The target was a DUF4326 domain-containing protein from Bacteria.

Target sequence: MPQTKVVNVNRDQYDVYIGRGSIWGNPFRIGVDGTRKEVIDKYRIYLENNEKLLYHLQTLRGKRLGCYCKPKDCHGDVIVNTLNNVLGI

Starting nanobody binder (each chain numbered sequentially): QVQLVESGGGLVQAGGSLRLSCAASGRTSNIIVMGWFRQAPGKEREFVAVVFVRGGLTDYAHSVKGRFTISRDNAKNTVYLQMNSLKPEDTAVYYCAVAVPRGGRGFANYWGQGTQVTVSS

Computed backbone of the complex, before any changes:
């Protein structure tokens, strides 16, 4: 099974869009809600406590997750790490 | 710390039913998901069913959908697996598991010691 990974929509083909406008989008904005690191940390807590998103998380397994952020760190990295940590489901 | 105790396993003929129970104790208030996994001899542990604590959403492995039902007692932090129409292929050690978010540091996953289910033909 291919590894789930984050790709830049301008550089690579993707299977699922995870940016703003999707259910996966980071609701925390750089400059408003903190630095890049801070908004990613806020997203991590948000995702870990969001049962609806955790329920749907398995639909992303093995997919290329598209956003505009890479190679910079983004909430997509949180999604991939969460897939690997919650019971492995 | 969460402690999990499974019960209800045993020997049953094909076509029969069993109900597994898993009682969670300790620091249970932050459990977000509870579930059942199983491991047959010589195989990797596999997902069976989960239930999300607040919203009650459930999911099942394809091999058990329609035959197994996961449920939770809202008052007691106890999760159940009703197993109907059992097949010899369901023979395995069944493990209860829960996940607790660690405040932005991923999840702490807790596992029971398992209960044996044996389905004879």
């Amino acid at each position: 099974m291919p590894q789930t990974k984050v790709v830049n929509v301008n550089r690579d083909q993707y299977d699922v869009y995870i940016g703003r406008g999707s259910i996966w989008g980071n609701p925390f904005r750089i400059g408003v809600d903190g630095t890049r690191k801070e908004v990613i940390d806020k997203y991590r807590i948000y995702l870990e406590n969001n049962e609806k998103l955790l329920y749907h998380l398995q639909t992303l397994r093995g997919k290329r997750l598209g956003c505009y952020c890479k190679p910079k760190d983004c909430h997509g990295d949180v999604i991939v790490n969460t897939l690997n940590n919650v019971l492995g489901i | 710390q969460v402690q999990l105790v499974e019960s209800g396993g045993g020997l049953v003929q094909a076509g029969g039913s069993l109900r597994l129970s898993c009682a969670a104790s300790g620091r249970t208030s932050n459990i977000i998901v509870m579930g059942w996994f199983r491991q047959a001899p010589g195989k990797e542990r596999e997902f069976v069913a989960v239930v999300f604590v607040r919203g009650g959403l459930t999911d099942y492995a394809h091999s058990v959908k329609g035959r197994f039902t996961i449920s939770r007692d809202n008052a007691k932090n106890t999760v159940y697996l009703q197993m109907n129409s059992l097949k010899p292929e369901d023979t395995a050690v069944y493990y209860c598991a829960v996940a607790v978010p660690r405040g932005g540091r991923g999840f702490a996953n807790y596992w029971g010691q398992g209960t044996q289910v044996t389905v004879s033909s």

All structures and binding effects described here were computed, and none was measured.

## Step 1: P101L

Pro101, in the binder's CDR3, only grazed the target's Glu48 and Asn49. Replacing it with leucine was expected to hurt binding. Leu101 packed against Glu48, but the binder's Ile32 lost its packing on Asn49, Glu51 and Leu54 of the target. Proline's rigid ring may have helped shape the loop.

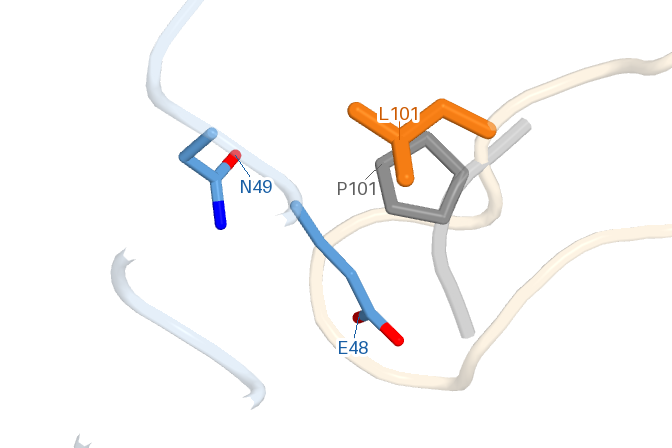
P101L with the old side chain in gray, the new one in orange and the target's Glu48 and Asn49 in blue. The close-ups each come from a single predicted structure, whose polar contacts are dashed; a bond that most other predictions lack is treated as absent in the text.

## Step 2: G103S

The binder's Gly103, in CDR3, lightly touched the target's Ile45 and Glu48. Serine was expected to make little difference, and the starting design remained the running best. In a shifted pose, Ser103 hydrogen-bonded to the target's Asn49 and Glu51, while the binder's Ile32 changed partners. Gains and losses apparently canceled.

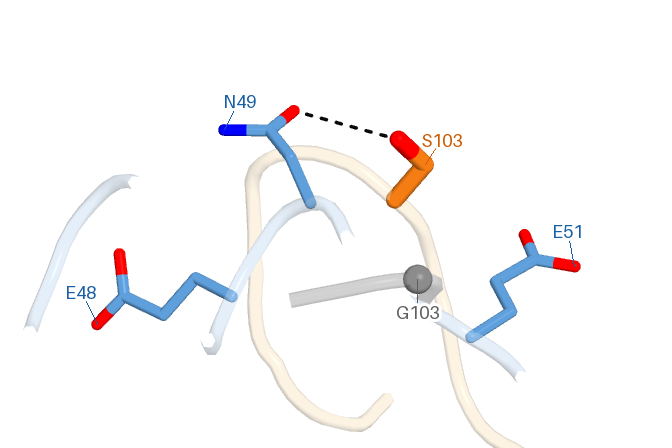
G103S near the target's Glu48, Asn49 and Glu51, with the old binder superposed on the new pose.

## Step 3: R102N

Arg102, also in the binder's CDR3, barely reached the target's Glu48. Asparagine here was expected to hurt. Its contact was equally faint, so the contacts did not explain the result, although losing a positive charge near a glutamate may have mattered.

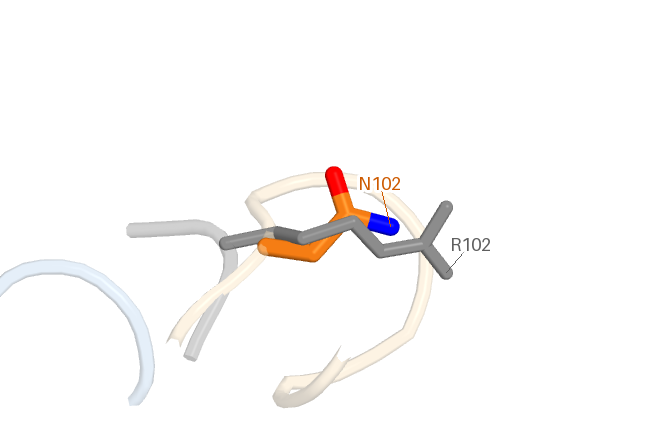
R102N, with the old binder superposed on the new pose and no target residue close enough to draw.

## Step 4: F52D

In CDR2, the binder's Phe52 lay against the target's helical Glu51, Leu54 and Tyr55. The change to aspartate was expected to hurt severely. The variant could not be placed reliably on the target. Losing the ring probably removed important packing, and a negative charge beside Glu51 may have added repulsion.

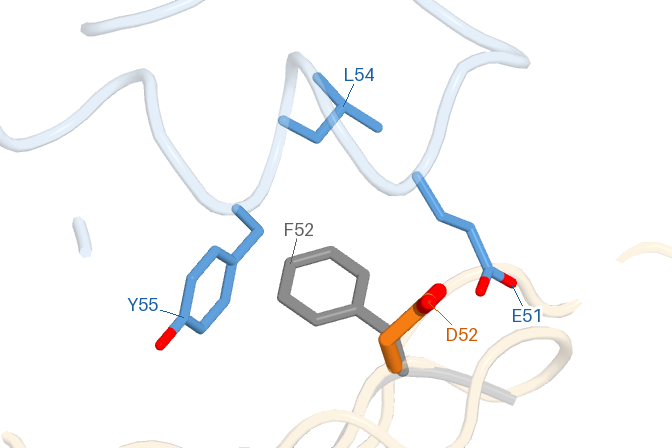
F52D superposed on the earlier pose, beside the target's Glu51, Leu54 and Tyr55.

## Step 5: G104A

The backbone of the binder's Gly104, in CDR3, hydrogen-bonded to the target's Glu48. Alanine was expected to hurt greatly. The bond disappeared, Ala104 only brushed the target's Arg44 and Asn81, and the binder's Ile32 lost its packing. The loop may have needed glycine's small size or backbone freedom to approach Glu48.

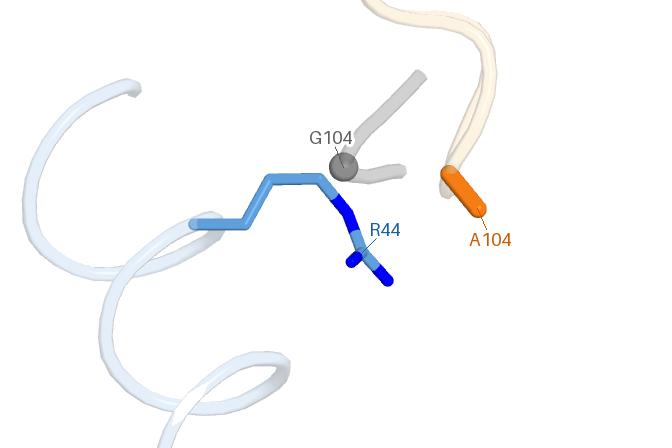
G104A near the target's Arg44, with the old binder superposed on the new pose.

## Step 6: T58N

Thr58, in the binder's CDR2, made marginal contact with the target's Tyr55. With asparagine, predicted binding was about the same, and the mutation was not kept. Asn58 stayed peripheral, which probably explained the tolerance, although the binder's Arg54 lost its salt bridge to the target's Glu51.

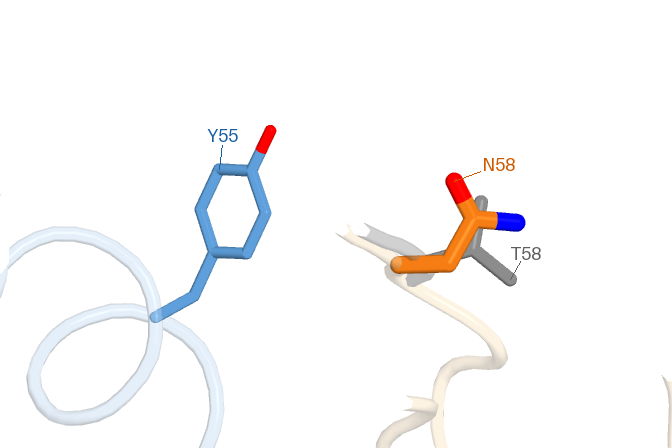
T58N beside the target's Tyr55.

## Step 7: G106S

The binder's Gly106, in CDR3, also formed a backbone hydrogen bond to the target's Glu48. Introducing serine was expected to hurt. The pose shifted and the bond was lost, leaving Ser106 just touching the target's Glu48 and Asn85. The starting pose seemed to leave little room for a side chain here.

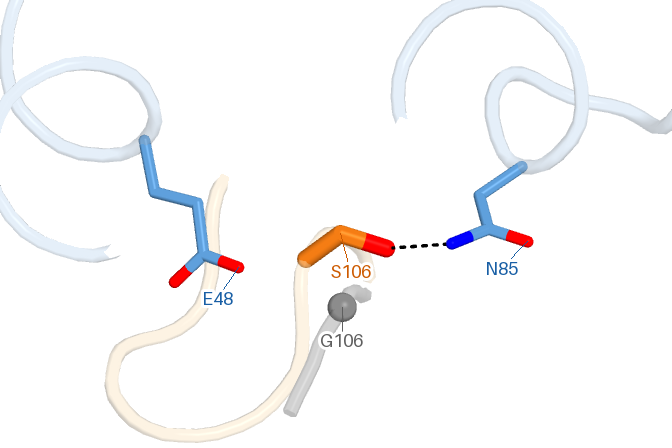
G106S near the target's Glu48 and Asn85.

## Step 8: G55L

Gly55, in the binder's CDR2, hydrogen-bonded through its backbone to the target's Glu51. Leucine was expected to help, and this variant became the running best. Leu55 kept the bond and packed against the target's Glu51 and Lys52, whose side chains have nonpolar stems. That added packing apparently outweighed losing the salt bridge between the binder's Arg54 and Glu51.

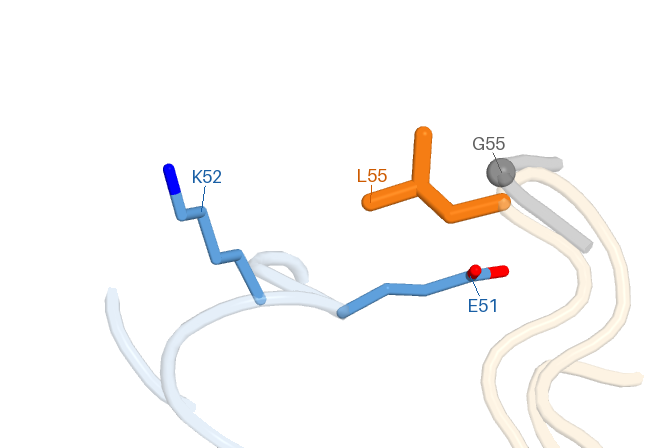
G55L beside the target's Glu51 and Lys52.

## Step 9: R54Y

In the running best, the binder's CDR2 residue Arg54 packed on the target's Glu51 and bonded to it through the backbone. A tyrosine was expected to hurt. Tyr54 preserved both interactions, but the binder's Ile32 lost contact with the target's Leu54. The bulky ring may have fitted poorly, though the contacts gave no clear cause.

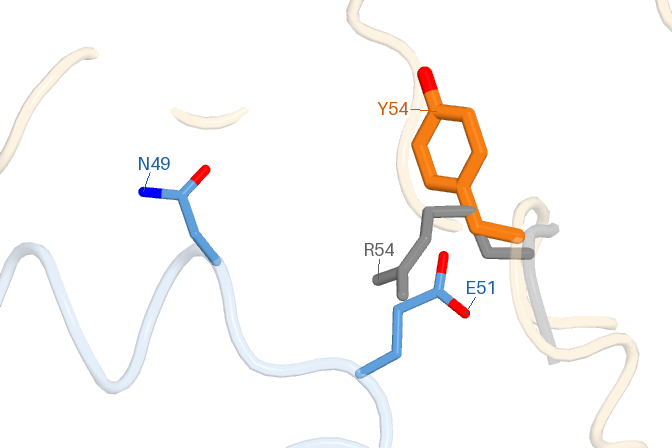
R54Y near the target's Asn49 and Glu51.

## Step 10: G106R

The binder's Gly106 still made its backbone hydrogen bond to the target's Glu48. Arginine was expected to hurt badly. Arg106 found no stable partner, and the binder's Ile32 lost its packing. As with serine, a side chain probably disrupted the close approach to Glu48 in this pose.

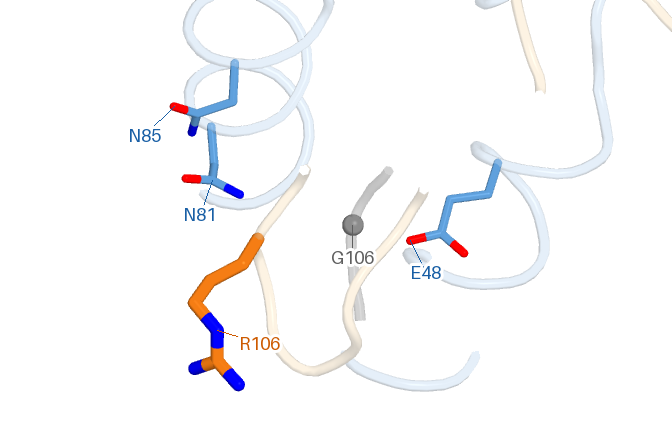
G106R near the target's Glu48, Asn81 and Asn85.

## Step 11: R54L

The binder's Arg54 remained against the target's Glu51, with packing and a backbone hydrogen bond. Changing it to leucine was expected to help, making R54L/G55L the running best. The pose shifted: the binder's Leu54 packed on the target's Tyr55 and Gln58 and formed a backbone hydrogen bond to Gln58. The binder's Ile32 moved onto the target's Tyr55, Gln58 and Val86. Leucine, unlike arginine or tyrosine, seemed to favor this seat farther along the helix.

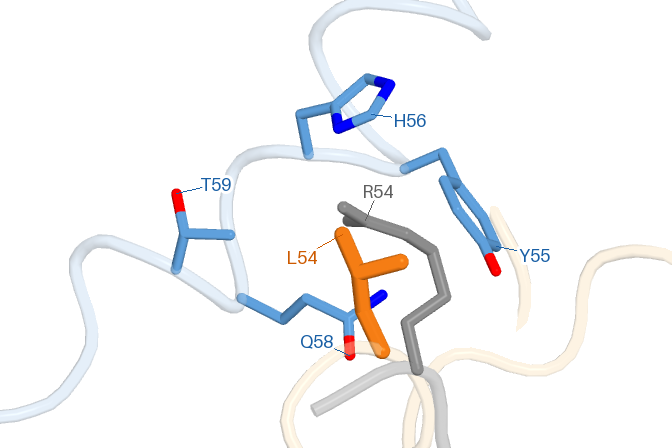
R54L near the target's Tyr55, His56, Gln58 and Thr59, with the old binder superposed on the new pose.

## Step 12: G106R

In the shifted pose, the binder's Gly106 only skimmed the target's Glu48 and Leu54. Arginine was now expected neither to help nor to hurt, and was not kept. Arg106 packed on the target's Glu48, Thr82 and Asn85, while the binder's Phe107 and Asn109 each lost some contact. Unlike in step 10, there was no backbone bond at position 106 to lose, which probably explained the tolerance.

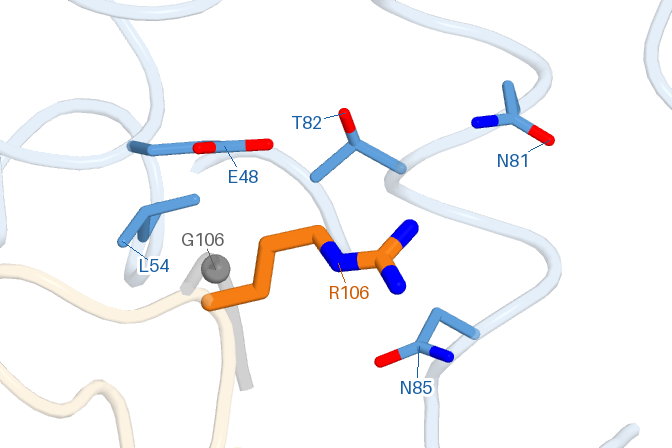
G106R among the target's Glu48, Leu54, Asn81, Thr82 and Asn85.

## Step 13: N109L

Asn109, in the binder's CDR3, hydrogen-bonded to the backbone of the target's Asn85 and Leu87 and packed on Leu87. Leucine in its place was expected to hurt. Leu109 retained the packing but had no amide to make those bonds, the likely cause. The binder's Asp59 also traded the target's Met1 for a salt bridge with Arg61.

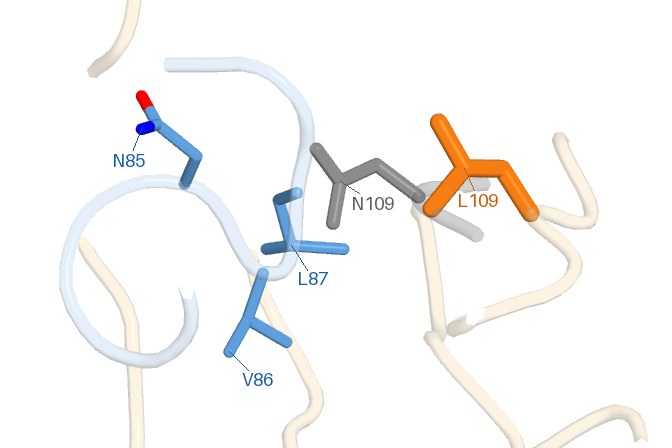
N109L beside the target's Asn85, Val86 and Leu87.

## Step 14: L54G

The binder's Leu54 packed on the target's Tyr55 and Gln58, with a backbone hydrogen bond to the latter. Removing its side chain was expected to hurt greatly. The pose shifted, and the binder's Gly54 and Phe52 returned to the target's Glu51. This suggested that the leucine side chain held CDR2 in its newer position.

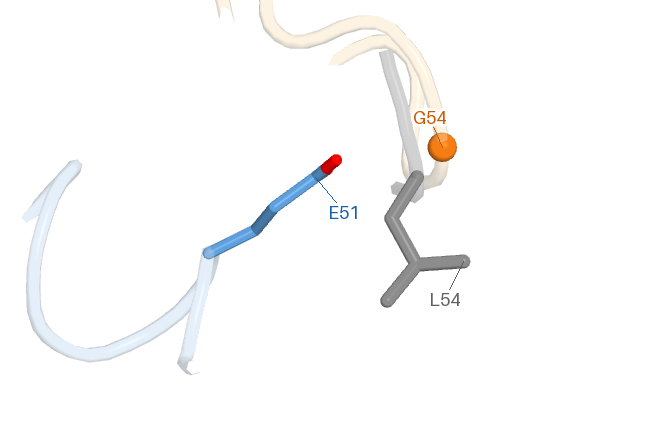
L54G near the target's Glu51, with the old binder superposed on the new pose.

## Step 15: G106S

The binder's Gly106 had only faint contact with the target's Glu48 and Leu54. Serine left predicted binding essentially unchanged, so the running best stood. Ser106 grazed the same residues, along with the target's Thr82 and Asn85. The contrast with step 7 again suggested that tolerance here depended on the pose.

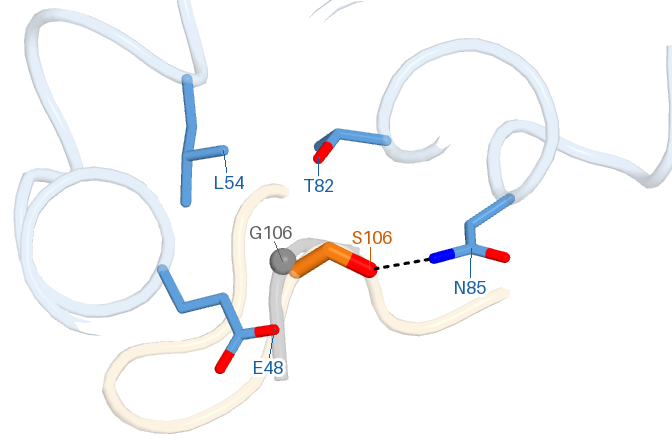
G106S near the target's Glu48, Leu54, Thr82 and Asn85.

## Step 16: F52A

In the running best, the binder's Phe52 rested on the target's Gln58 and Arg61. Truncation to alanine was expected to hurt severely. The pose shifted, Ala52 settled against the target's Glu51 and Tyr55, and the binder's Ile32 lost Tyr55, Gln58 and Val86. Together with F52D, this suggested that the large ring anchored both poses.

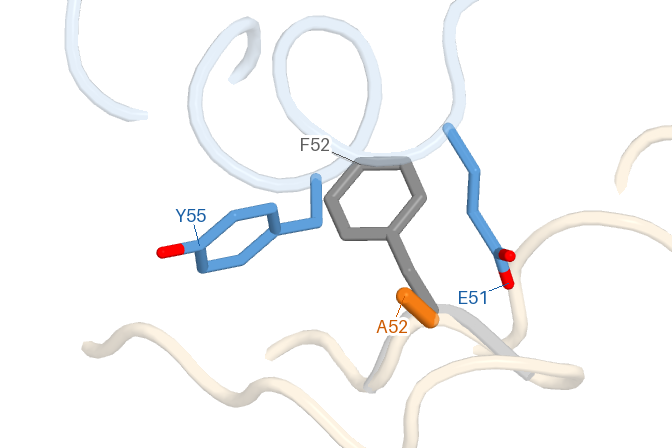
F52A near the target's Glu51 and Tyr55, with the old binder superposed on the new pose.

## The resulting design

The best design overall carried R54L/G55L. It was predicted to bind far better than the starting nanobody, with a confidently modelled interface.

Final sequence: QVQLVESGGGLVQAGGSLRLSCAASGRTSNIIVMGWFRQAPGKEREFVAVVFVLLGLTDYAHSVKGRFTISRDNAKNTVYLQMNSLKPEDTAVYYCAVAVPRGGRGFANYWGQGTQVTVSS

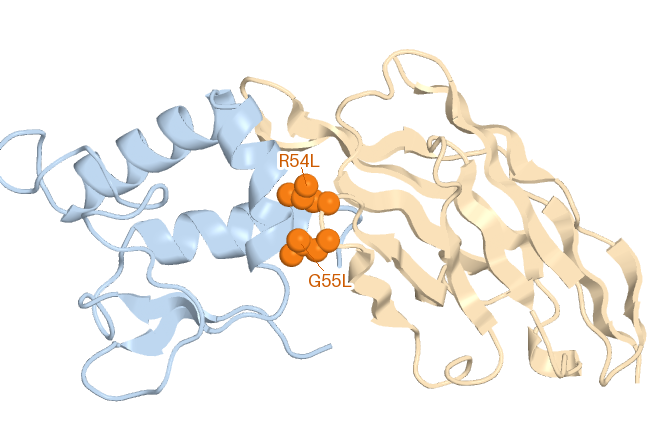
The final complex, with the target in pale blue, the binder in pale orange and the side chains changed from the start as orange spheres.

## What the predictions favored

The predictions favored nonpolar CDR2 side chains along the target's Tyr55 to Arg61 stretch: phenylalanine at binder position 52 against Gln58 and Arg61, leucine at 54 against Tyr55 and Gln58, and leucine at 55, finally against Thr59. The target's hydrophobic Val86, Leu87 and Ile89 were covered by the binder's Ile32, Val33, Phe37, Phe47, Val50, Ala97, Ala99 and Phe107, none of which was varied.

In CDR3, the predictions favored asparagine at 109 for bonding to the target's backbone, and, as tested in the starting pose, proline at 101, arginine at 102 and glycine at 104, whose backbone bonded to the target's Glu48. They disfavored small or acidic residues at binder position 52, glycine or tyrosine at 54, leucine at 109, and a side chain at 106 whenever that residue's backbone bonded to Glu48.